The target is an HNH nuclease domain-containing protein from Mycobacteriales.

Target sequence: MVQAPGDGCWFHIAAISGIDGYTRLTWRSGGVSRTESGHRFALLLAGQLTEGVVAEHRCNEPLCVRVDPRHVVASTQSANLRYAVACGRAGDNRRPATSHDRRTRSVAVRQALRHGWDPDAYAAASGITPSPDHPTLF

Starting minibinder sequence: GRSLLEEAEEQYPHISPAIVRRIRERAEEVAKSPKEREQAMFALYHIAYFFGNEEMFLRMVEQLSPAQIFRVVRVLGLDANQ

The predicted pose of the binder on its target:
Amino acid sequence: MVQAPGDGCWFHIAAISGIDGYTRLTWRSGGVSRTESGHRFALLLAGQLTEGVVAEHRCNEPLCVRVDPRHVVASTQSANLRYAVACGRAGDNRRPATSHDRRTRSVAVRQALRHGWDPDAYAAASGITPSPDHPTLF
Amino acid sequence: GRSLLEEAEEQYPHISPAIVRRIRERAEEVAKSPKEREQAMFALYHIAYFFGNEEMFLRMVEQLSPAQIFRVVRVLGLDANQ
């Protein structure tokens, strides 16, 4: 885990296994493999992961595991959004360009911060906008 | 079978002796039985892995309440079949 200074994000440097760009924890219990996202595990440690809670990034950084009002929060609004998706709104959100960009960005940010906090490397990895004339690093 | 502690130690062989010592001490402080001690140790190993940083874990472990530790035990699925 890498902490940006001050009120900055806390970056979970771990496996990124989905298109959502979130990290995952995996463990075995009685021979069964189990998984949880890093930011949901952070809410669990803070005592805020109860039934029906959805973890939300107010900082818009998928790798962030800092639990405070400006970063990772326990939300009931996200539970309503998940319910709306289950009720047939999933098509409106299917294959958005941002899903591909989210995983690619998270991988780039993880690489940029692999040796600790580096504000220039983070800015480059997190703020790169693809153009027709430049290969994306994502 | 193997104990929960033996399973945790196999999954996290890179944990420093300082972390292992503090995990054992903290589990003893919060547990009311040998079974609870083993469950708490397993949960604390996973918490140490989540931080991936000795200084951060050693600071966090002093802030975790017994209730928070045993909530992690429940989420890890240690209470359903134990």

All structures and binding outcomes here are computed predictions, and none has been tested experimentally.

The first candidate carries p.Ile47Lys and p.Val72Ile and is far less likely to bind, by the model, than the starting design, which serves as the template. No reliable pose emerges. In the template, Ile47 on helix 3 rests against target Phe41 and Leu45, and Val72 on helix 5 against target Phe41 and Leu44. Burying a charged lysine on this hydrophobic surface is the likelier cause, although the larger isoleucine may contribute.

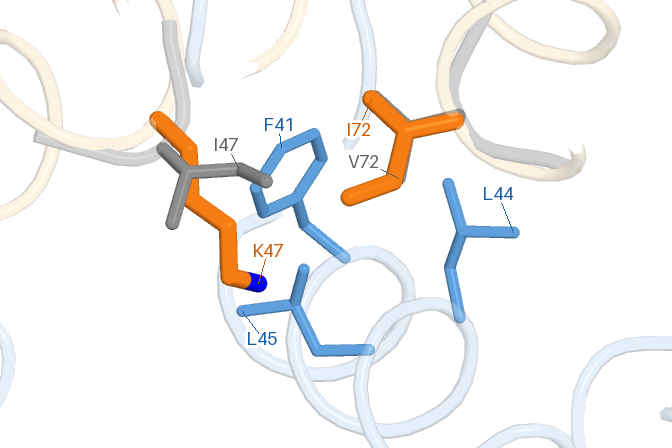
p.Ile47Lys and p.Val72Ile, overlaid on the earlier pose near target Phe41, Leu44 and Leu45, with old side chains gray, new ones orange and target residues blue. Each close-up shows one of several predicted models, with close polar atoms joined by dashes; the description keeps to bonds found in a majority of the models.

With p.Arg59Ala and p.Leu76Phe, the model rates binding less likely. Phe76 on helix 5 keeps leucine's contact with target Trp27 and its backbone hydrogen bonds to target Trp27 and Ser29, and also reaches target Phe41. Ala59 on helix 4 gives up a faint contact with target Gln3. Binder Glu7 and Gln11 gain contacts, but Phe51 leaves target Leu45 and Val72 leaves target Leu44, which may outweigh the gains.

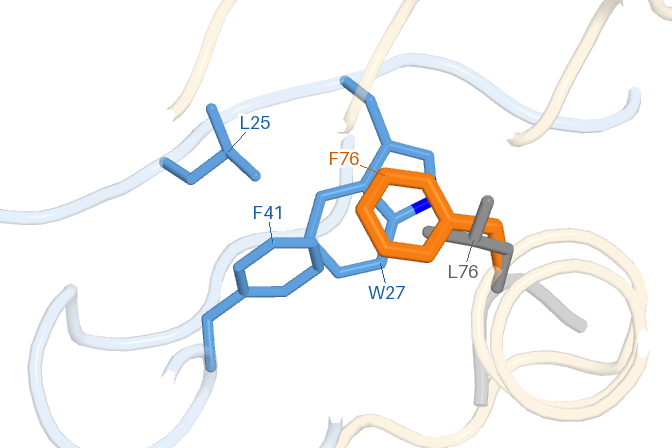
p.Leu76Phe beside target Leu25, Trp27 and Phe41.

Combining p.Glu7Lys with p.Phe50Gly makes binding much less likely in the model, which finds no dependable pose. Glu7 on helix 1 only grazes target Gly30, whereas Phe50 on helix 3 fills a pocket lined by target Met1, His12, Leu25, Gly38, Phe41, Ala42, Leu45 and Val65. Glycine would empty that pocket and could loosen the helix.

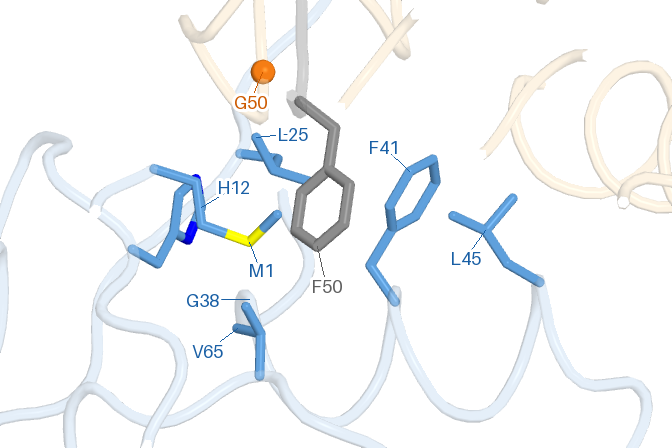
p.Phe50Gly among target Met1, His12, Leu25, Gly38, Phe41, Leu45 and Val65.

The candidate with p.Phe50Leu and p.Leu76Ile is also far less likely to bind, by the model, and has no settled pose. Both mutations preserve hydrophobicity, so shape probably matters. Leucine may underfill the pocket, or the β-branched isoleucine may fit poorly against target Trp27.

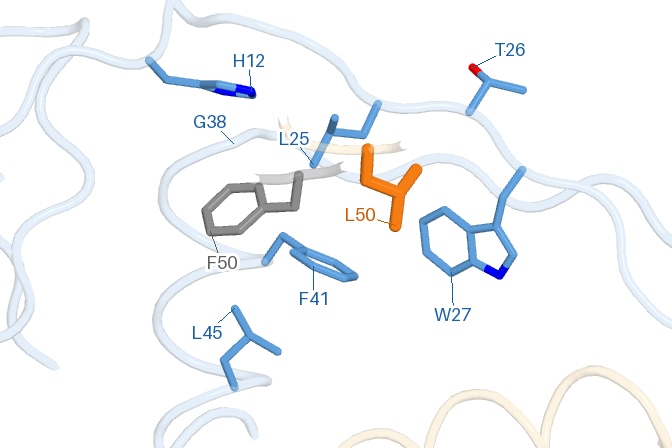
p.Phe50Leu near target His12, Leu25, Trp27, Phe41 and Leu45.

Pairing p.Phe42Thr with p.Leu76Phe leaves the modelled likelihood of binding about the same. Thr42 on helix 3 loses a marginal contact with target Arg28. Phe76 again meets target Trp27 and Phe41, though its backbone bond to target Ser29 is absent. The ring therefore seems acceptable, and the earlier decline may involve p.Arg59Ala.

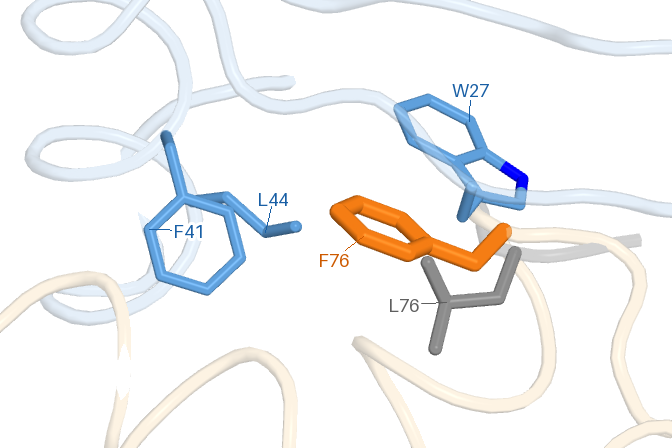
p.Leu76Phe beside target Trp27, Phe41 and Leu44.

For p.Glu7Lys with p.Phe50Tyr, the model finds binding about as likely as for the template. Lys7 makes no lasting contact. Tyr50 occupies most of the pocket, trading contacts with target Leu25 and Val65 for a hydrogen bond to the backbone of target Gly38. Since Lys7 is tolerated here, glycine probably caused the loss when the two were combined.

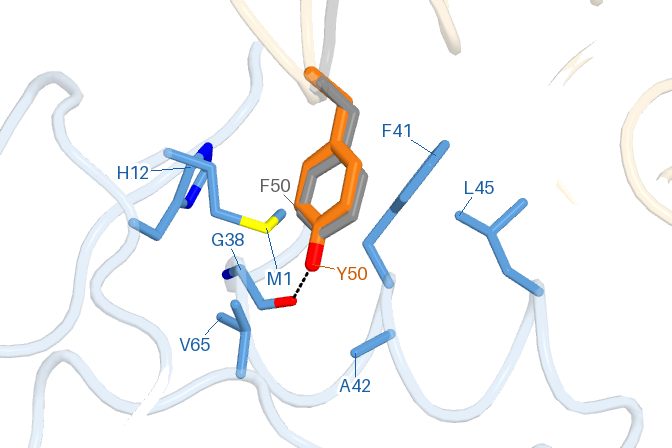
p.Phe50Tyr among target Met1, His12, Gly38, Phe41, Ala42 and Leu45.

A candidate bearing p.Tyr12Leu and p.Phe50Trp is less likely to bind, according to the model. Trp50 also bonds to the backbone of target Gly38 but loses target Leu25, and neighboring Phe51 separates from target Leu45. The indole may be too bulky, although the loop mutation to Leu12 also removes light contacts with target Thr26 and Trp27.

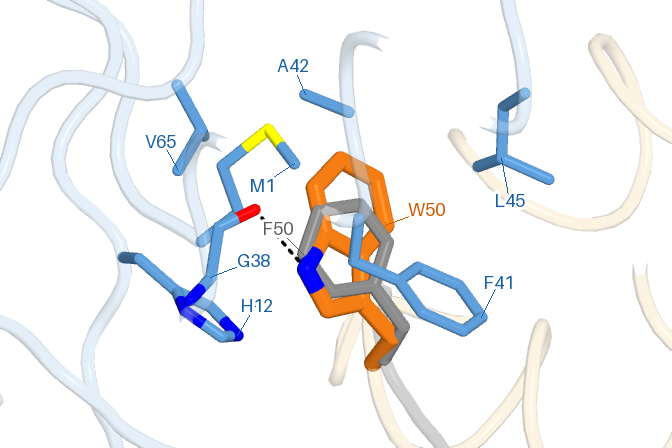
p.Phe50Trp among target Met1, His12, Gly38, Phe41, Leu45 and Val65.

When p.Phe50Tyr is joined by p.Phe51Ser, the modelled likelihood of binding falls sharply. Ser51 on helix 3 keeps the backbone hydrogen bond to target Met1 but loses the ring's contacts with target Met1 and Leu45. Tyr50 now lacks the backbone bond to target His12 that it shared with Phe50. Tyrosine was tolerated before, so the serine or the combination appears responsible.

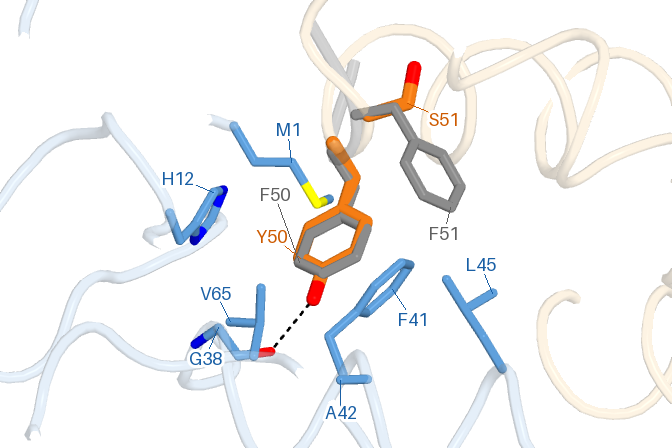
p.Phe50Tyr and p.Phe51Ser near target Met1, His12, Gly38, Phe41 and Leu45.

Introducing p.Glu9Arg and p.His46Met gives a candidate that is more likely to bind, by the model, and it becomes the template. Position 9 on helix 1 has no stable target contact in either form. Met46 on helix 3 lies against target Trp27 as histidine did, and its flexible, nonpolar chain may suit the indole better. Binder Phe42 also reaches target Trp27, Tyr12 bonds to the backbone of target Thr26, and Arg71 meets target Gly47, while Leu76 loses its bond to target Ser29.

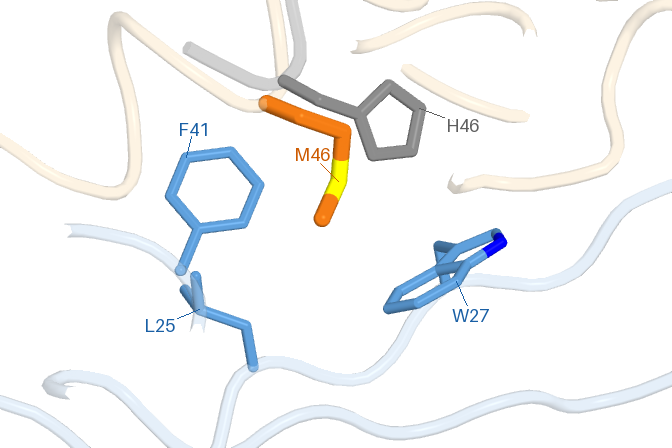
p.His46Met beside target Leu25, Trp27 and Phe41.

The reversion p.Arg9Glu together with p.Met46Leu makes binding neither more nor less likely in the model, so the template stays. Leu46 keeps target Trp27 and extends to target Leu25 and Phe41, while Glu9 remains out of contact. This suggests that the preceding gain owes more to a nonpolar residue at 46 than to Arg9.

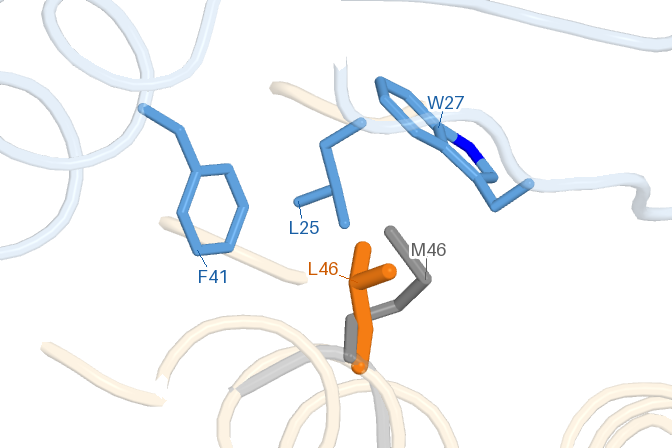
p.Met46Leu beside target Leu25, Trp27 and Phe41.

With p.Glu36Gln and p.Ile47Val, the model judges binding more likely, and both mutations are carried forward. Position 36 on helix 3 stays clear of the target, and Val47 retains target Phe41 and Leu45. Binder Glu7 and Phe42 now touch target Ser29, and Glu7 bonds to the backbone of target Gly30, though Arg71 leaves target Gly47. The smaller valine may let the binder seat more closely, but its effect is not isolated.

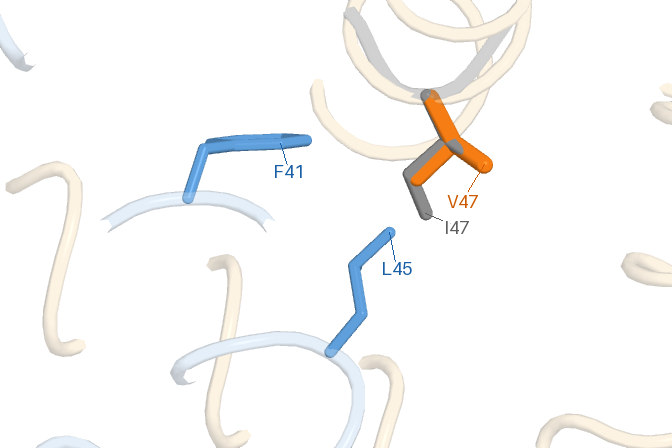
p.Ile47Val against target Phe41 and Leu45.

The candidate with p.Glu28Arg and p.Tyr49Asp is more likely to bind, by the model, and replaces the template. Binder position 28 on helix 2 makes no persistent target contact before or after, and Asp49 on helix 3 abandons tyrosine's contact with target Leu25. The only addition is a hydrogen bond from binder Arg71 to the backbone of target Leu49. These contacts do not readily explain the improvement.

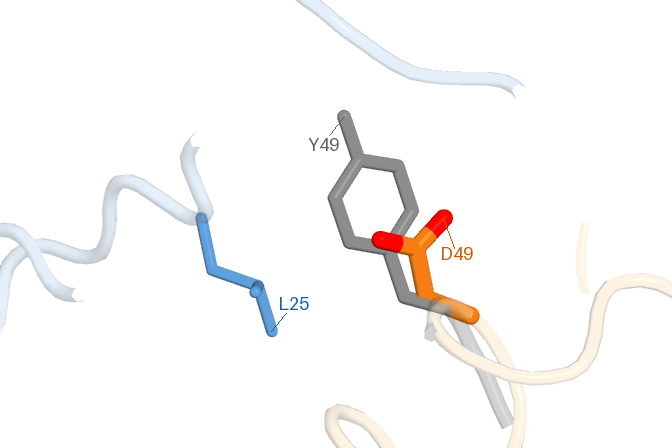
p.Tyr49Asp near target Leu25.

Adding p.Phe51Asp and p.Gln68Asp leaves the model's likelihood of binding essentially unchanged, and neither is kept. Asp51 preserves only the backbone bond to target Met1, and Asp68 on helix 5 drops a slight contact with target Leu45. Binder Val47 loses target Phe41, and Arg71 loses its new hydrogen bond. The ring at 51 thus appears dispensable in this template, so the earlier loss with serine may depend on Tyr50 or the older background.

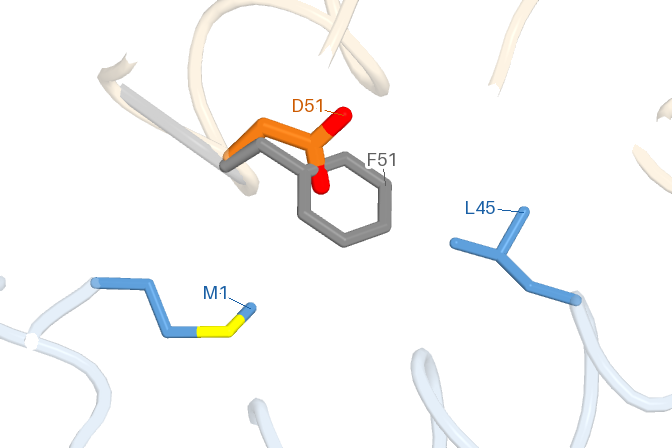
p.Phe51Asp near target Met1 and Leu45.

After p.Phe50Gln and p.Gln68Tyr, binding is far less likely by the model. Gln50 hydrogen-bonds to target His12 and touches target Leu25 but vacates the rest of the pocket. Binder Phe51 picks up target Phe41 and Val65, and Tyr68 gains contact with target Leu45 and bonds to the backbones of target Leu44 and Gly47. These additions apparently cannot replace a buried ring at 50.

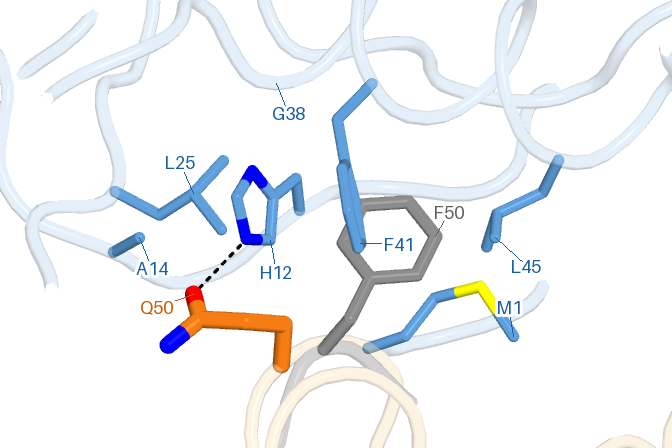
p.Phe50Gln among target Met1, His12, Leu25, Gly38, Phe41 and Leu45.

The pair p.Met46His and p.Phe51Pro leaves the candidate much less likely to bind in the model, with no credible pose. Histidine returns polarity to a site where Met46 now touches target Trp27 and Phe41, but the starting design held a pose with it. Proline is the stronger suspect, because it lacks an amide hydrogen and may distort the backbone that bonds to target Met1 next to Phe50.

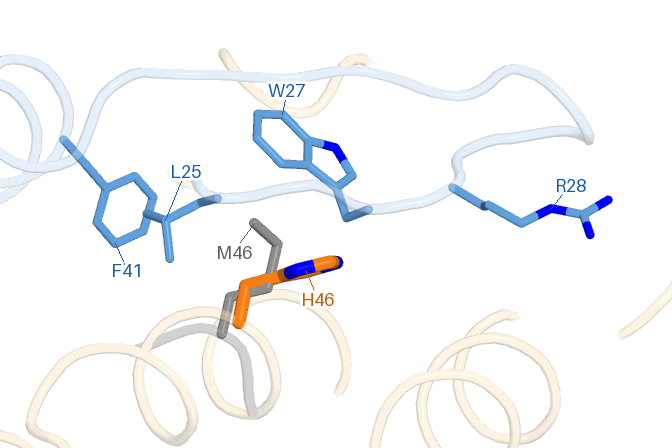
p.Met46His beside target Leu25, Trp27, Arg28 and Phe41.

With p.Phe51Leu and p.Asn53Ser, the candidate is about as likely to bind as the template, by the model. Leu51 keeps the backbone bond to target Met1 without the ring's contacts, and binder Val47 again loses target Phe41. Loop position 53 stays off the interface. As with aspartate, the backbone at 51 seems to matter more than the side chain in this template.

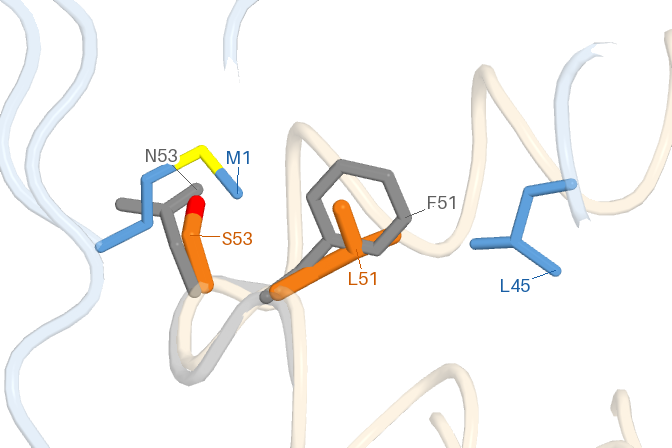
p.Phe51Leu and p.Asn53Ser, with target Met1 and Leu45.

For p.Met46Ile and p.Gly77Gln, the modelled likelihood of binding holds roughly steady, and the template is retained. Ile46 preserves the contacts with target Trp27 and Phe41. Gln77, in a loop, lies along target Arg34 and hydrogen-bonds to it, where glycine only brushed it. Binder Glu7 gains a bond to target Gly31, but Phe42 loses target Trp27 and Leu76 loses target Leu44, so the changes may cancel.

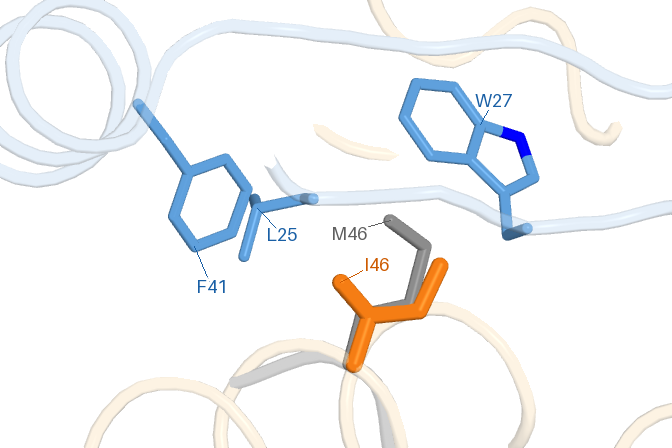
p.Met46Ile beside target Leu25, Trp27 and Phe41.

The best design carries p.Glu9Arg, p.Glu28Arg, p.Glu36Gln, p.His46Met, p.Ile47Val and p.Tyr49Asp. By the model, it is far more likely to bind than the starting design, and its interface is predicted with confidence.

Final sequence: GRSLLEEAREQYPHISPAIVRRIRERAREVAKSPKQREQAMFALYMVADFFGNEEMFLRMVEQLSPAQIFRVVRVLGLDANQ

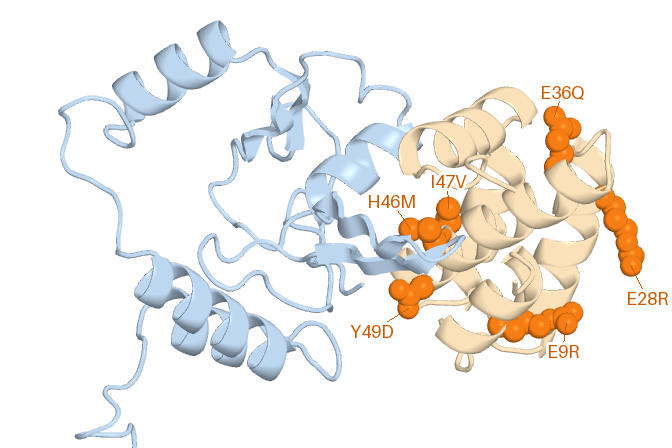
The final complex, with the target pale blue, the binder pale orange and side chains that differ from the start as orange spheres.

The predictions favor a hydrophobic interface centered on phenylalanine at binder position 50, in the pocket around target His12, Phe41 and Leu45. Tyrosine can substitute with Phe51 beside it, while candidates with glycine, leucine, glutamine or tryptophan all fare worse, though each also carries another mutation. Position 46 suits methionine, leucine or isoleucine against target Trp27 and Phe41. Position 47 suits a compact hydrophobic residue such as valine, and lysine is best avoided. Position 51 appears to need a backbone able to bond to target Met1, which argues against proline, and serine fares poorly there alongside Tyr50.

On helix 5, the favored design covers target Leu44 with Arg71, Val72 and Val75, and meets target Trp27 with Leu76, where phenylalanine can also fit. Binder Glu7, Gln11 and Phe42 engage the target from Trp27 to Gly30, and Met56 and Met60 add contacts with target Met1 and Leu45, respectively. Tyrosine at 49 appears unnecessary, and extra hydrogen bonds at the rim do not by themselves raise the predicted likelihood of binding.